Shaping a minibinder against a bacterial SH3 domain-containing protein

Our starting design was a helical minibinder of 94 residues, modelled with its first helix lying across the target and its third helix supporting one edge. The target was an SH3 domain-containing protein from Verrucomicrobiota.

Here is the target sequence: MKNRRYTANSDYTVVDRSPLQLVPGDVVTLGPEDQSWPGWVWVTSADRRGSYVPAEVIEARGEEGTAVVRQAFSARDLSVTRGESVEALREVRGWLWCRNAAGEEGWLPEFVLGAG

And here is the starting binder: NEEEEEEEKLEKQDRLVHQFERKVAVFFHTMLKAREADEEEKEEYIEEAEEQLEELEELLEEYLEEELDEDIYYELLEIYEDLVEEFEEFVEEN

Co-folded model of the target and the binder:
Amino acid sequence: MKNRRYTANSDYTVVDRSPLQLVPGDVVTLGPEDQSWPGWVWVTSADRRGSYVPAEVIEARGEEGTAVVRQAFSARDLSVTRGESVEALREVRGWLWCRNAAGEEGWLPEFVLGAG
Amino acid sequence: NEEEEEEEKLEKQDRLVHQFERKVAVFFHTMLKAREADEEEKEEYIEEAEEQLEELEELLEEYLEEELDEDIYYELLEIYEDLVEEFEEFVEEN
């Protein structure tokens, strides 16, 4: 995908300052799917930190509600103010991984950016 | 024991914060739709946005009940109050 620039339609404010980082082989506990974004599922790491992740990042392990991480994933979101310009680098199930002018990277919902 | 209880609180905190952040995003999307809608659809989106504000308030109440990080609570509350103000301004204009 070629990178695209967007102007934020609304604010999006990150509160979680210690976002989950996952690497292949990590074992996580599964929670519910995000009601607003199909295909994002709650996981809890071994150190009891949690985030929503795309379903393709994990592979379920039998009956006990655990999964193994199959791809590196960062749960970092990116804060934006209305009118701010960001570069979208990739898209996953209604969210864009973006970079701002300061070089910070993280997830933003597509509709915050008018992408779709 | 105390350590297990604190770990459970951290897990709950992460869940509530993420649920709150996502509901805020949904609220902004609903307001964007309301801005572009005709009069009949606009009223429906306004009702939807109001319900979303109620859900955000419920998340704040749950957060307080769990005795979680107080600084985070005030950040969430400030966000909520800004959303209410934006909602009220929109309704007043329409």
């Amino acid at each position: 995908m070629k990178n695209r620039r967007y102007t934020a339609n609304s604010d999006y404010t990150v509160v979680d300052r210690s976002p989950l980082q996952l690497v292949p082989g990590d074992v996580v506990t599964l929670g519910p799917e995000d009601q607003s974004w199909p295909g994002w599922v709650w996981v809890t790491s071994a150190d009891r930190r949690g985030s929503y992740v795309p379903a393709e990042v994990i592979e379920a392990r039998g009956e006990e509600g655990t999964a193994v991480v199959r791809q590196a994933f960062s749960a970092r979101d990116l804060s934006v103010t209305r009118g701010e310009s960001v570069e979208a680098l990739r898209e996953v199930r209604g969210w864009l991984w973006c970079r701002n002018a300061a070089g910070e990277e993280g997830w933003l919902p597509e509709f915050v950016l008018g992408a779709g | 024991n105390e350590e297990e209880e604190e770990e459970e609180k951290l897990e709950k905190q992460d869940r509530l914060v993420h649920q709150f952040e996502r509901k805020v995003a949904v609220f902004f999307h609903t307001m964007l739709k309301a801005r572009e809608a005709d009069e009949e659809e606009k009223e429906e989106y306004i009702e939807e946005a109001e319900e979303q504000l109620e859900e955000l308030e419920e998340l704040l109440e749950e957060y307080l009940e769990e005795e979680l990080d107080e600084d985070i609570y005030y950040e969430l509350l400030e966000i909520y109050e800004d959303l209410v103000e934006e909602f009220e301004e929109f309704v007043e204009e329409n």

Every structure and every change in binding you will hear about came from computation, not measurement.

The early turns of the first helix faced the target's T44, R48 and R49. Its middle crossed the target's acidic D16 and D77 and the aromatic W37, W42, Y52 and W95, and its later turns reached Y12 and F111. The third helix lay beside the target's loop from T13 to R17. Each candidate was built on the best design so far, the baseline, and compared with it.

Carrying H18K, the binder was predicted to bind better than the starting design. The histidine, midway along the first helix, had hydrogen-bonded to the target's D16 and rested against W42, S51 and Y52. Lysine stayed against the target's W42 and Y52, formed salt bridges with D16 and D77, and hydrogen-bonded to the backbone of A75. A flexible chain ending in a positive charge seemed well suited to reaching past rings into an acidic patch. H18K became the baseline.

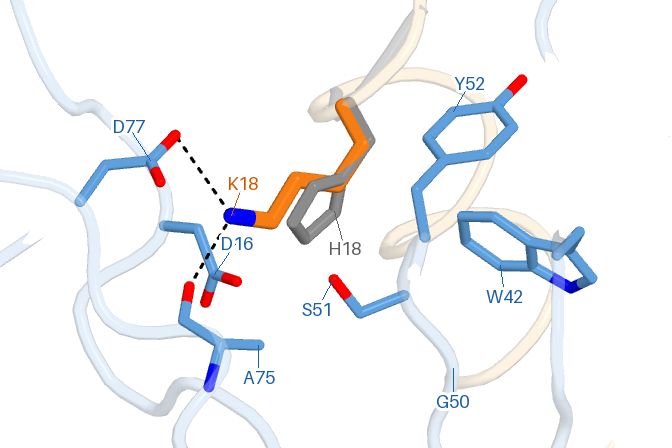
H18K amid the target's D16, W42, Y52, A75 and D77, with the old side chain in gray, the new one in orange and target residues in blue. In every panel, a dashed line is a polar contact in that particular model; the text follows the consensus of the predictions, so the two can differ.

For H29L, the computed verdict was weaker binding. Both histidine and leucine touched the target's F111, but elsewhere the binder's K18 lost its hydrogen bond to the target's A75, and the binder's A25 left the target's Y12. Perhaps the flat ring seated this end of the helix better than a branched chain did. We kept H29.

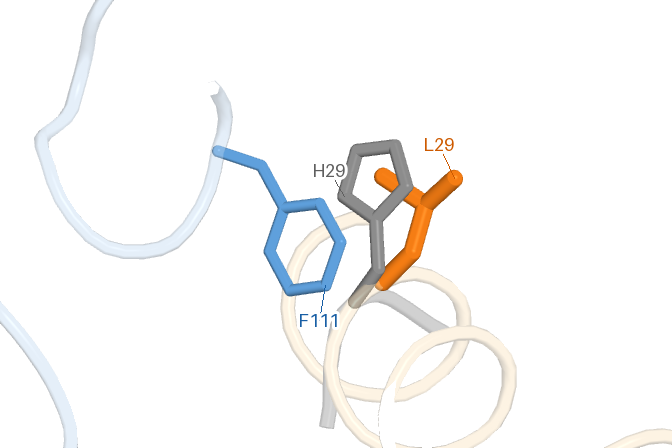
H29L beside the target's F111.

The candidate E3S+I79V was flagged for a predicted loss of affinity. Position 3, near the binder's tip, had no lasting contact either way. In the third helix, I79 had leaned on the target's T13, and valine, a carbon shorter, no longer held that contact. That made the shortening the likelier cause, although the substitutions were not separated. Neither was kept.

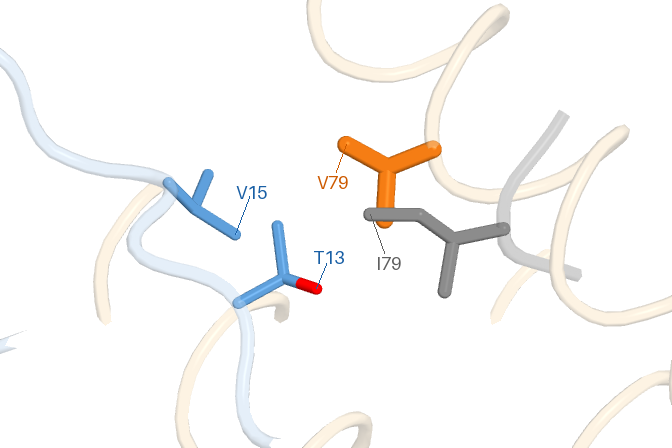
I79V near the target's T13 and V15.

The E7D+E8K+R15M variant showed essentially unchanged predicted binding. Aspartate at position 7 met the target's R48 as glutamate had, while position 8 went from grazing R48 to having no persistent partner. Methionine at 15 lay against the target's W42 just as arginine had, suggesting that the chain mattered more there than the positive charge. The baseline stood.

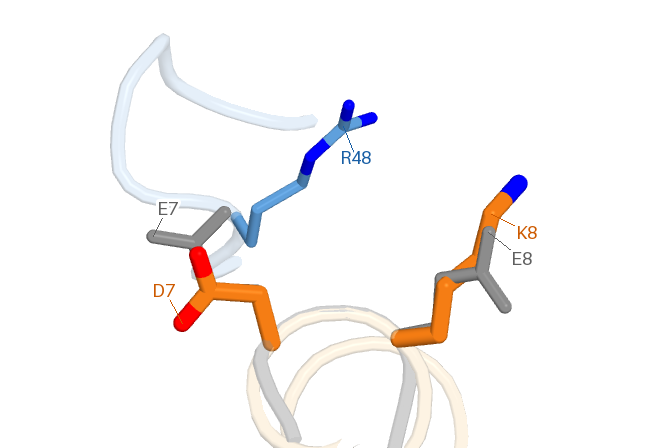
E7D and E8K near the target's R48.

With E4F+R15E, the binder was predicted to bind far more weakly than the baseline. In the baseline model, the binder's E4 formed a salt bridge with the target's R48, whereas phenylalanine found no stable partner. Glutamate at 15 still touched the target's W42, but the binder's E11 lost its hydrogen bonds to the target's T44 and R48. The missing bridge, the charge reversal or both could have been responsible, and we dropped the pair.

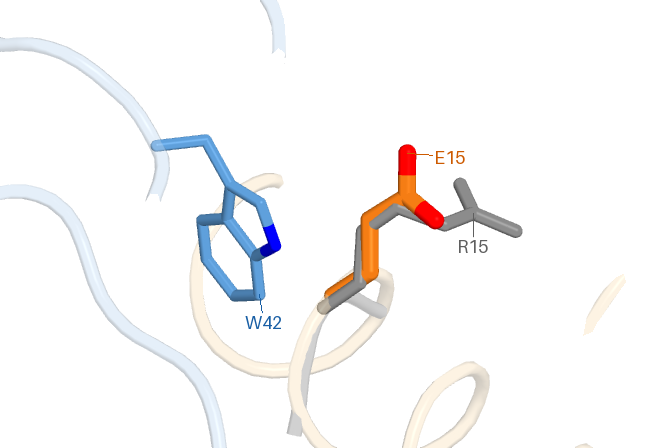
R15E beside the target's W42.

On E11F, the modelled verdict was that binding worsened. The glutamate had hydrogen-bonded to the target's T44, and its backbone had bonded to that of R48. Phenylalanine touched both target residues but made neither bond. A bulky ring was apparently a poor exchange for a carboxylate on this polar, positively charged surface, so E11 stayed.

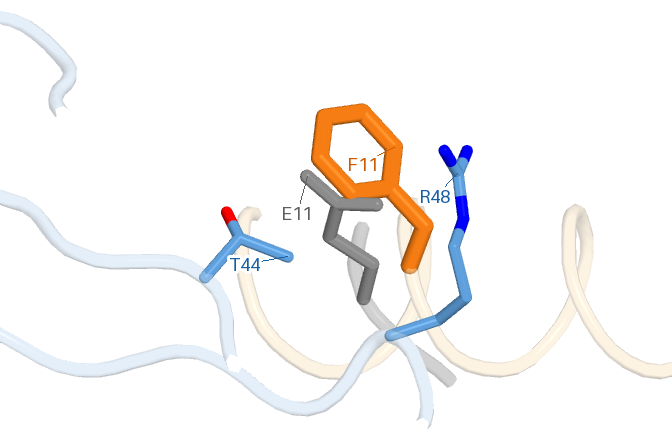
E11F beside the target's T44 and R48.

Next, R22V+I72T drew a flag for a large predicted drop in affinity. The binder's R22 had stretched along the target's W37, W40, Y52 and W95 to a salt bridge with D34. Valine kept W37 and W95 and touched Y12, but gave up the bridge and the other rings. In the third helix, the smaller, polar threonine at 72 lost isoleucine's contact with the target's V15. With both helices giving something up, the blame could not be divided. Both substitutions were discarded.

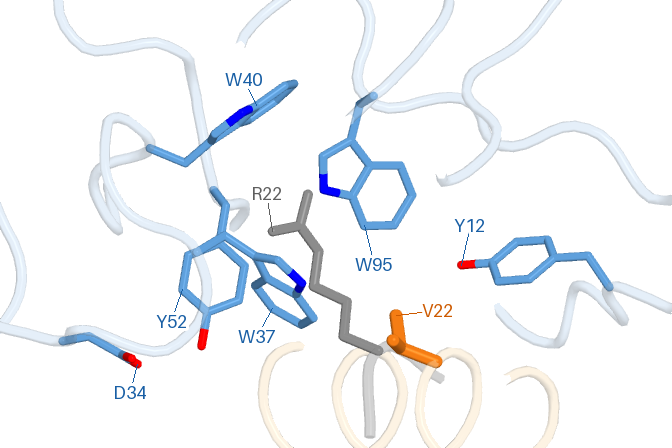
R22V among the target's Y12, D34, W37, W40, Y52 and W95.

The L10M+R22K variant showed greatly reduced binding in the prediction. The binder's L10 had only brushed the target's R48 and R49, and methionine settled against R49. Lysine at 22 preserved the salt bridge to the target's D34 and the contacts with W37 and W95, but lost W40 and Y52. Arginine's broad, flat end may have covered those rings better, though the methionine could also have contributed. The baseline did not change.

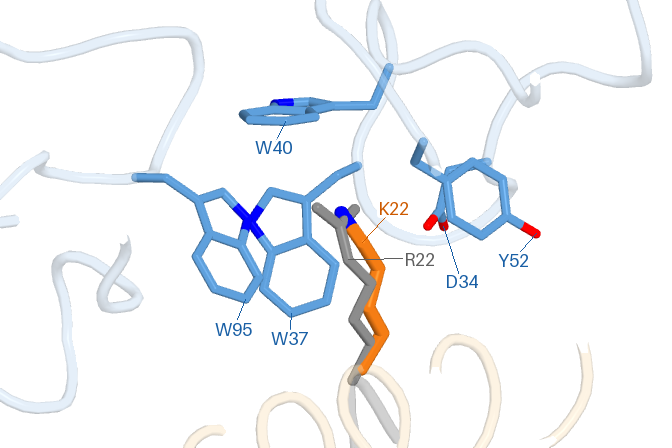
R22K with the target's D34, W37, W40, Y52 and W95.

Carrying E7R+R15K+E21R, the binder was expected to be severely impaired relative to the baseline. Position 7 lost the target's R48, plausibly through repulsion between arginines, and position 15 lost W42. The binder's E21 had hydrogen-bonded to the backbone of the target's V15 and D16, despite lying near the negatively charged D77. Arginine bridged to D77 but gave up those bonds. The whole binder shifted, pulling its E11 off the target's T44. An attractive new charge pair had not made up for the rest, and none of these substitutions went forward.

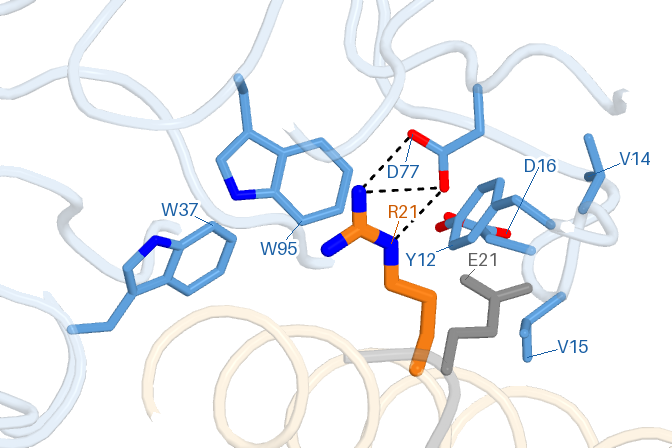
E21R near the target's V15, D16, D77 and W95.

For E7L+L10R+V26L, the computed verdict was improved binding. Leucine at 7 lay against the target's R48, as glutamate had. Arginine at 10 turned a glancing touch into firm contact with the target's R48 and R49 and hydrogen-bonded to the backbone of D47, despite the positive charge nearby. Further along, V26 had touched only the target's W37, while the longer leucine also reached S36 and F111. The extra reach at 10 and 26 may have helped, but no substitution could be credited alone. All three joined H18K in the baseline.

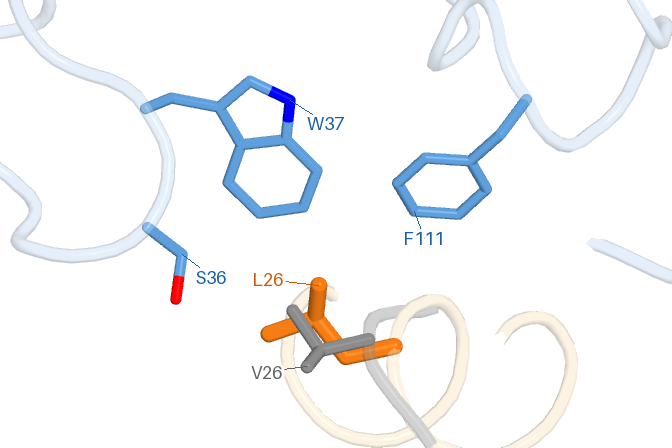
V26L with the target's S36, W37 and F111.

The flag on L7N+D14E was a steep predicted loss of affinity. Asparagine at 7 still met the target's R48, though with a polar side chain. Glutamate at 14 retained aspartate's salt bridge to the target's R49 and its hydrogen bond to the backbone of G50, but no longer fitted closely against W42 and G50. An extra methylene may have been too much for a snug site, although these modest contact changes did not fully explain so large a fall. We retained L7 and D14.

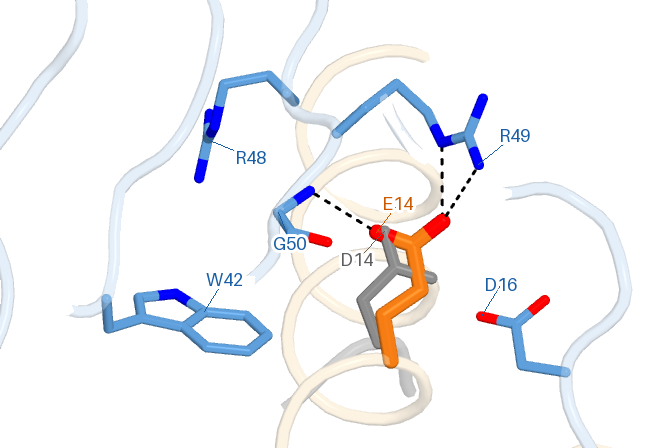
D14E among the target's D16, W42, R48, R49 and G50.

The A25M+H29V variant showed reduced predicted binding. The binder's A25 had sat against the target's Y12 and F111, and methionine kept Y12 but traded F111 for W95 and P109. Valine at 29 retained the target's F111 and added W37, while the binder's L26 lost F111. Touching more of the target had not helped, perhaps because the new shapes disturbed their neighbours. The pair was set aside.

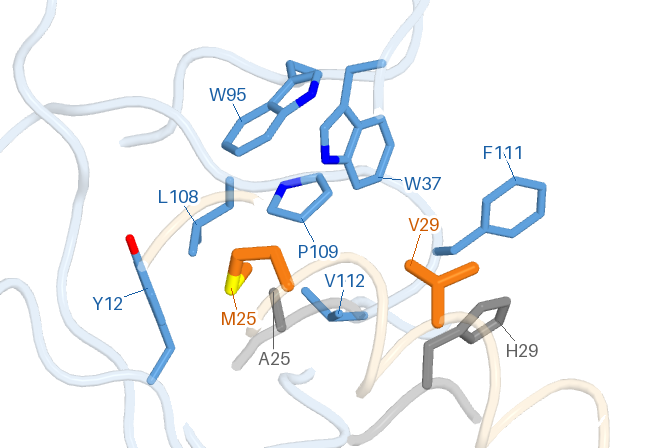
A25M and H29V near the target's Y12, W37, W95, P109 and F111.

With E21N+F28V, the binder was predicted to improve on the baseline. Asparagine at 21 kept a hydrogen bond to the backbone of the target's V15, touched V14, and hydrogen-bonded to D77, which glutamate's charge would have repelled. Position 28 went from resting on the target's S10 to only skimming the surface, while the binder's V24 came against the target's Y12 and V14. Relief of repulsion was a reasonable explanation, but removing the ring might also have let the helix settle. Both substitutions entered the baseline.

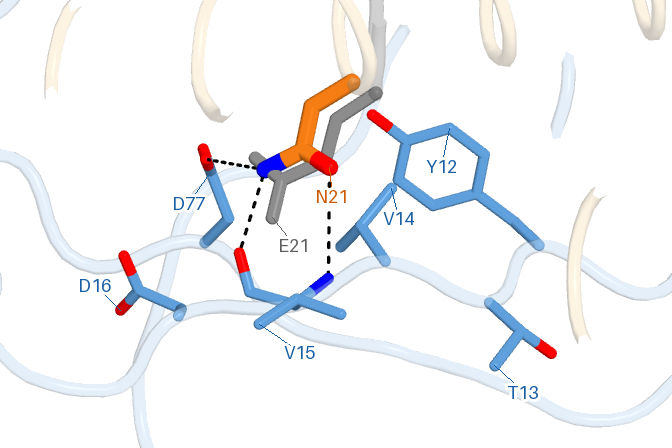
E21N beside the target's V14, V15, D16 and D77.

For E75Y, the verdict was that predicted binding held steady. This third-helix glutamate had formed a salt bridge with the target's R17, and tyrosine lay against the same arginine instead. An aromatic ring can partner an arginine well, and the exchange appeared to be about even. We stayed with E75.

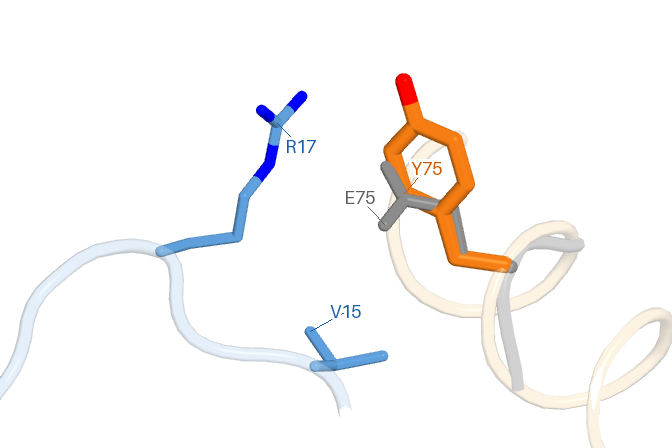
E75Y near the target's V15 and R17.

The candidate R22K+V24N was flagged as making little predicted difference to affinity. Lysine at 22 lost the salt bridge to the target's D34, but kept W37, Y52 and W95 and gained a hydrogen bond to W37 involving the backbone. Asparagine at 24 kept valine's contact with the target's Y12 and exchanged V14 for a hydrogen bond to the backbone of T13. So lysine at 22 could be tolerated, possibly because it still covered Y52 this time, or because the new bonds compensated. The baseline remained.

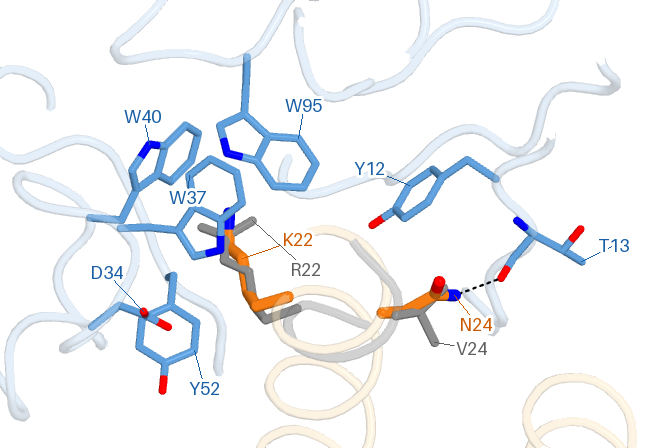
R22K and V24N with the target's Y12, T13, D34, W37, Y52 and W95.

The E11L+K18A+R22Y variant showed weaker modelled binding. Leucine at 11 stayed against the target's T44 but could not keep the salt bridge that glutamate made with R48 in this baseline. Alanine at 18 touched only the target's Y52, giving up the bonds to D16, D77 and A75. Tyrosine at 22 lay against the target's S36, W37 and P38, abandoning D34, Y52 and W95. Nonpolar contacts seemingly could not replace the lost charge pairs, and none of the substitutions was kept.

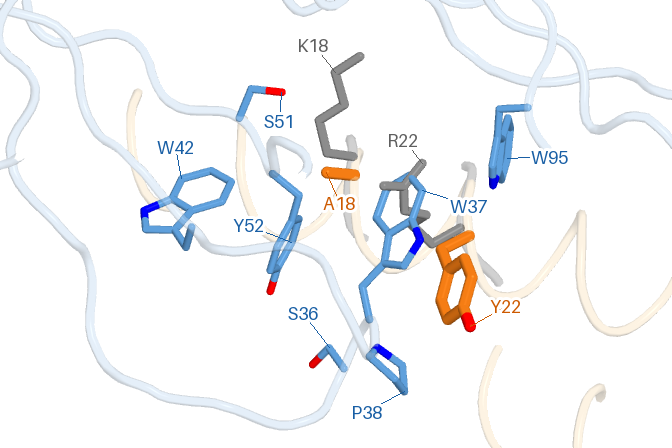
R22Y and K18A near the target's S36, W37, P38, W42, Y52 and W95.

The best design overall therefore carried E7L+L10R+H18K+E21N+V26L+F28V. It was predicted to bind far better than the starting design, with a confidently modelled interface.

Here is its sequence: NEEEEELEKREKQDRLVKQFNRKVALFVHTMLKAREADEEEKEEYIEEAEEQLEELEELLEEYLEEELDEDIYYELLEIYEDLVEEFEEFVEEN

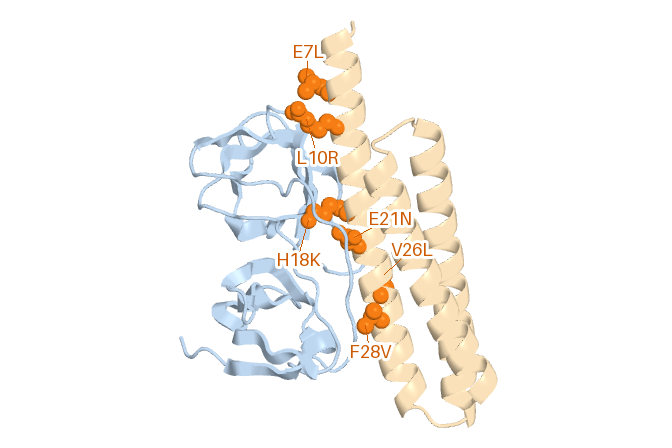
The whole final complex, with the target in pale blue, the binder in pale orange and the side chains that differ from the start as orange spheres.

So what did this target want? The predictions favored a first helix matched to each patch it crossed. Facing the target's basic R48 and R49, they favored acidic side chains at binder positions 4, 11 and 14, with the short aspartate at 14, alongside leucine at 7 and an arginine at 10 that reached the target's backbone. At the target's acidic D16 and D77, they favored lysine at binder position 18, the clearest gain from a single substitution, and a neutral hydrogen-bonding asparagine at 21.

Over the target's aromatic surface, the favored binder had a long chain at 15, a long positive side chain at 22, alanine at 25, leucine at 26, valine at 28 and histidine at 29. Its third helix contributed I72, L76 and I79 against the target's T13 to R17 loop, with glutamate or tyrosine at 75.

The predictions argued against exchanging the binder's charged anchors for nonpolar groups, lengthening positions 14 or 25, replacing H29 with a branched chain, or shrinking the third helix's isoleucines. Most of those preferences came from combined substitutions, so they describe favored combinations more securely than they describe single residues.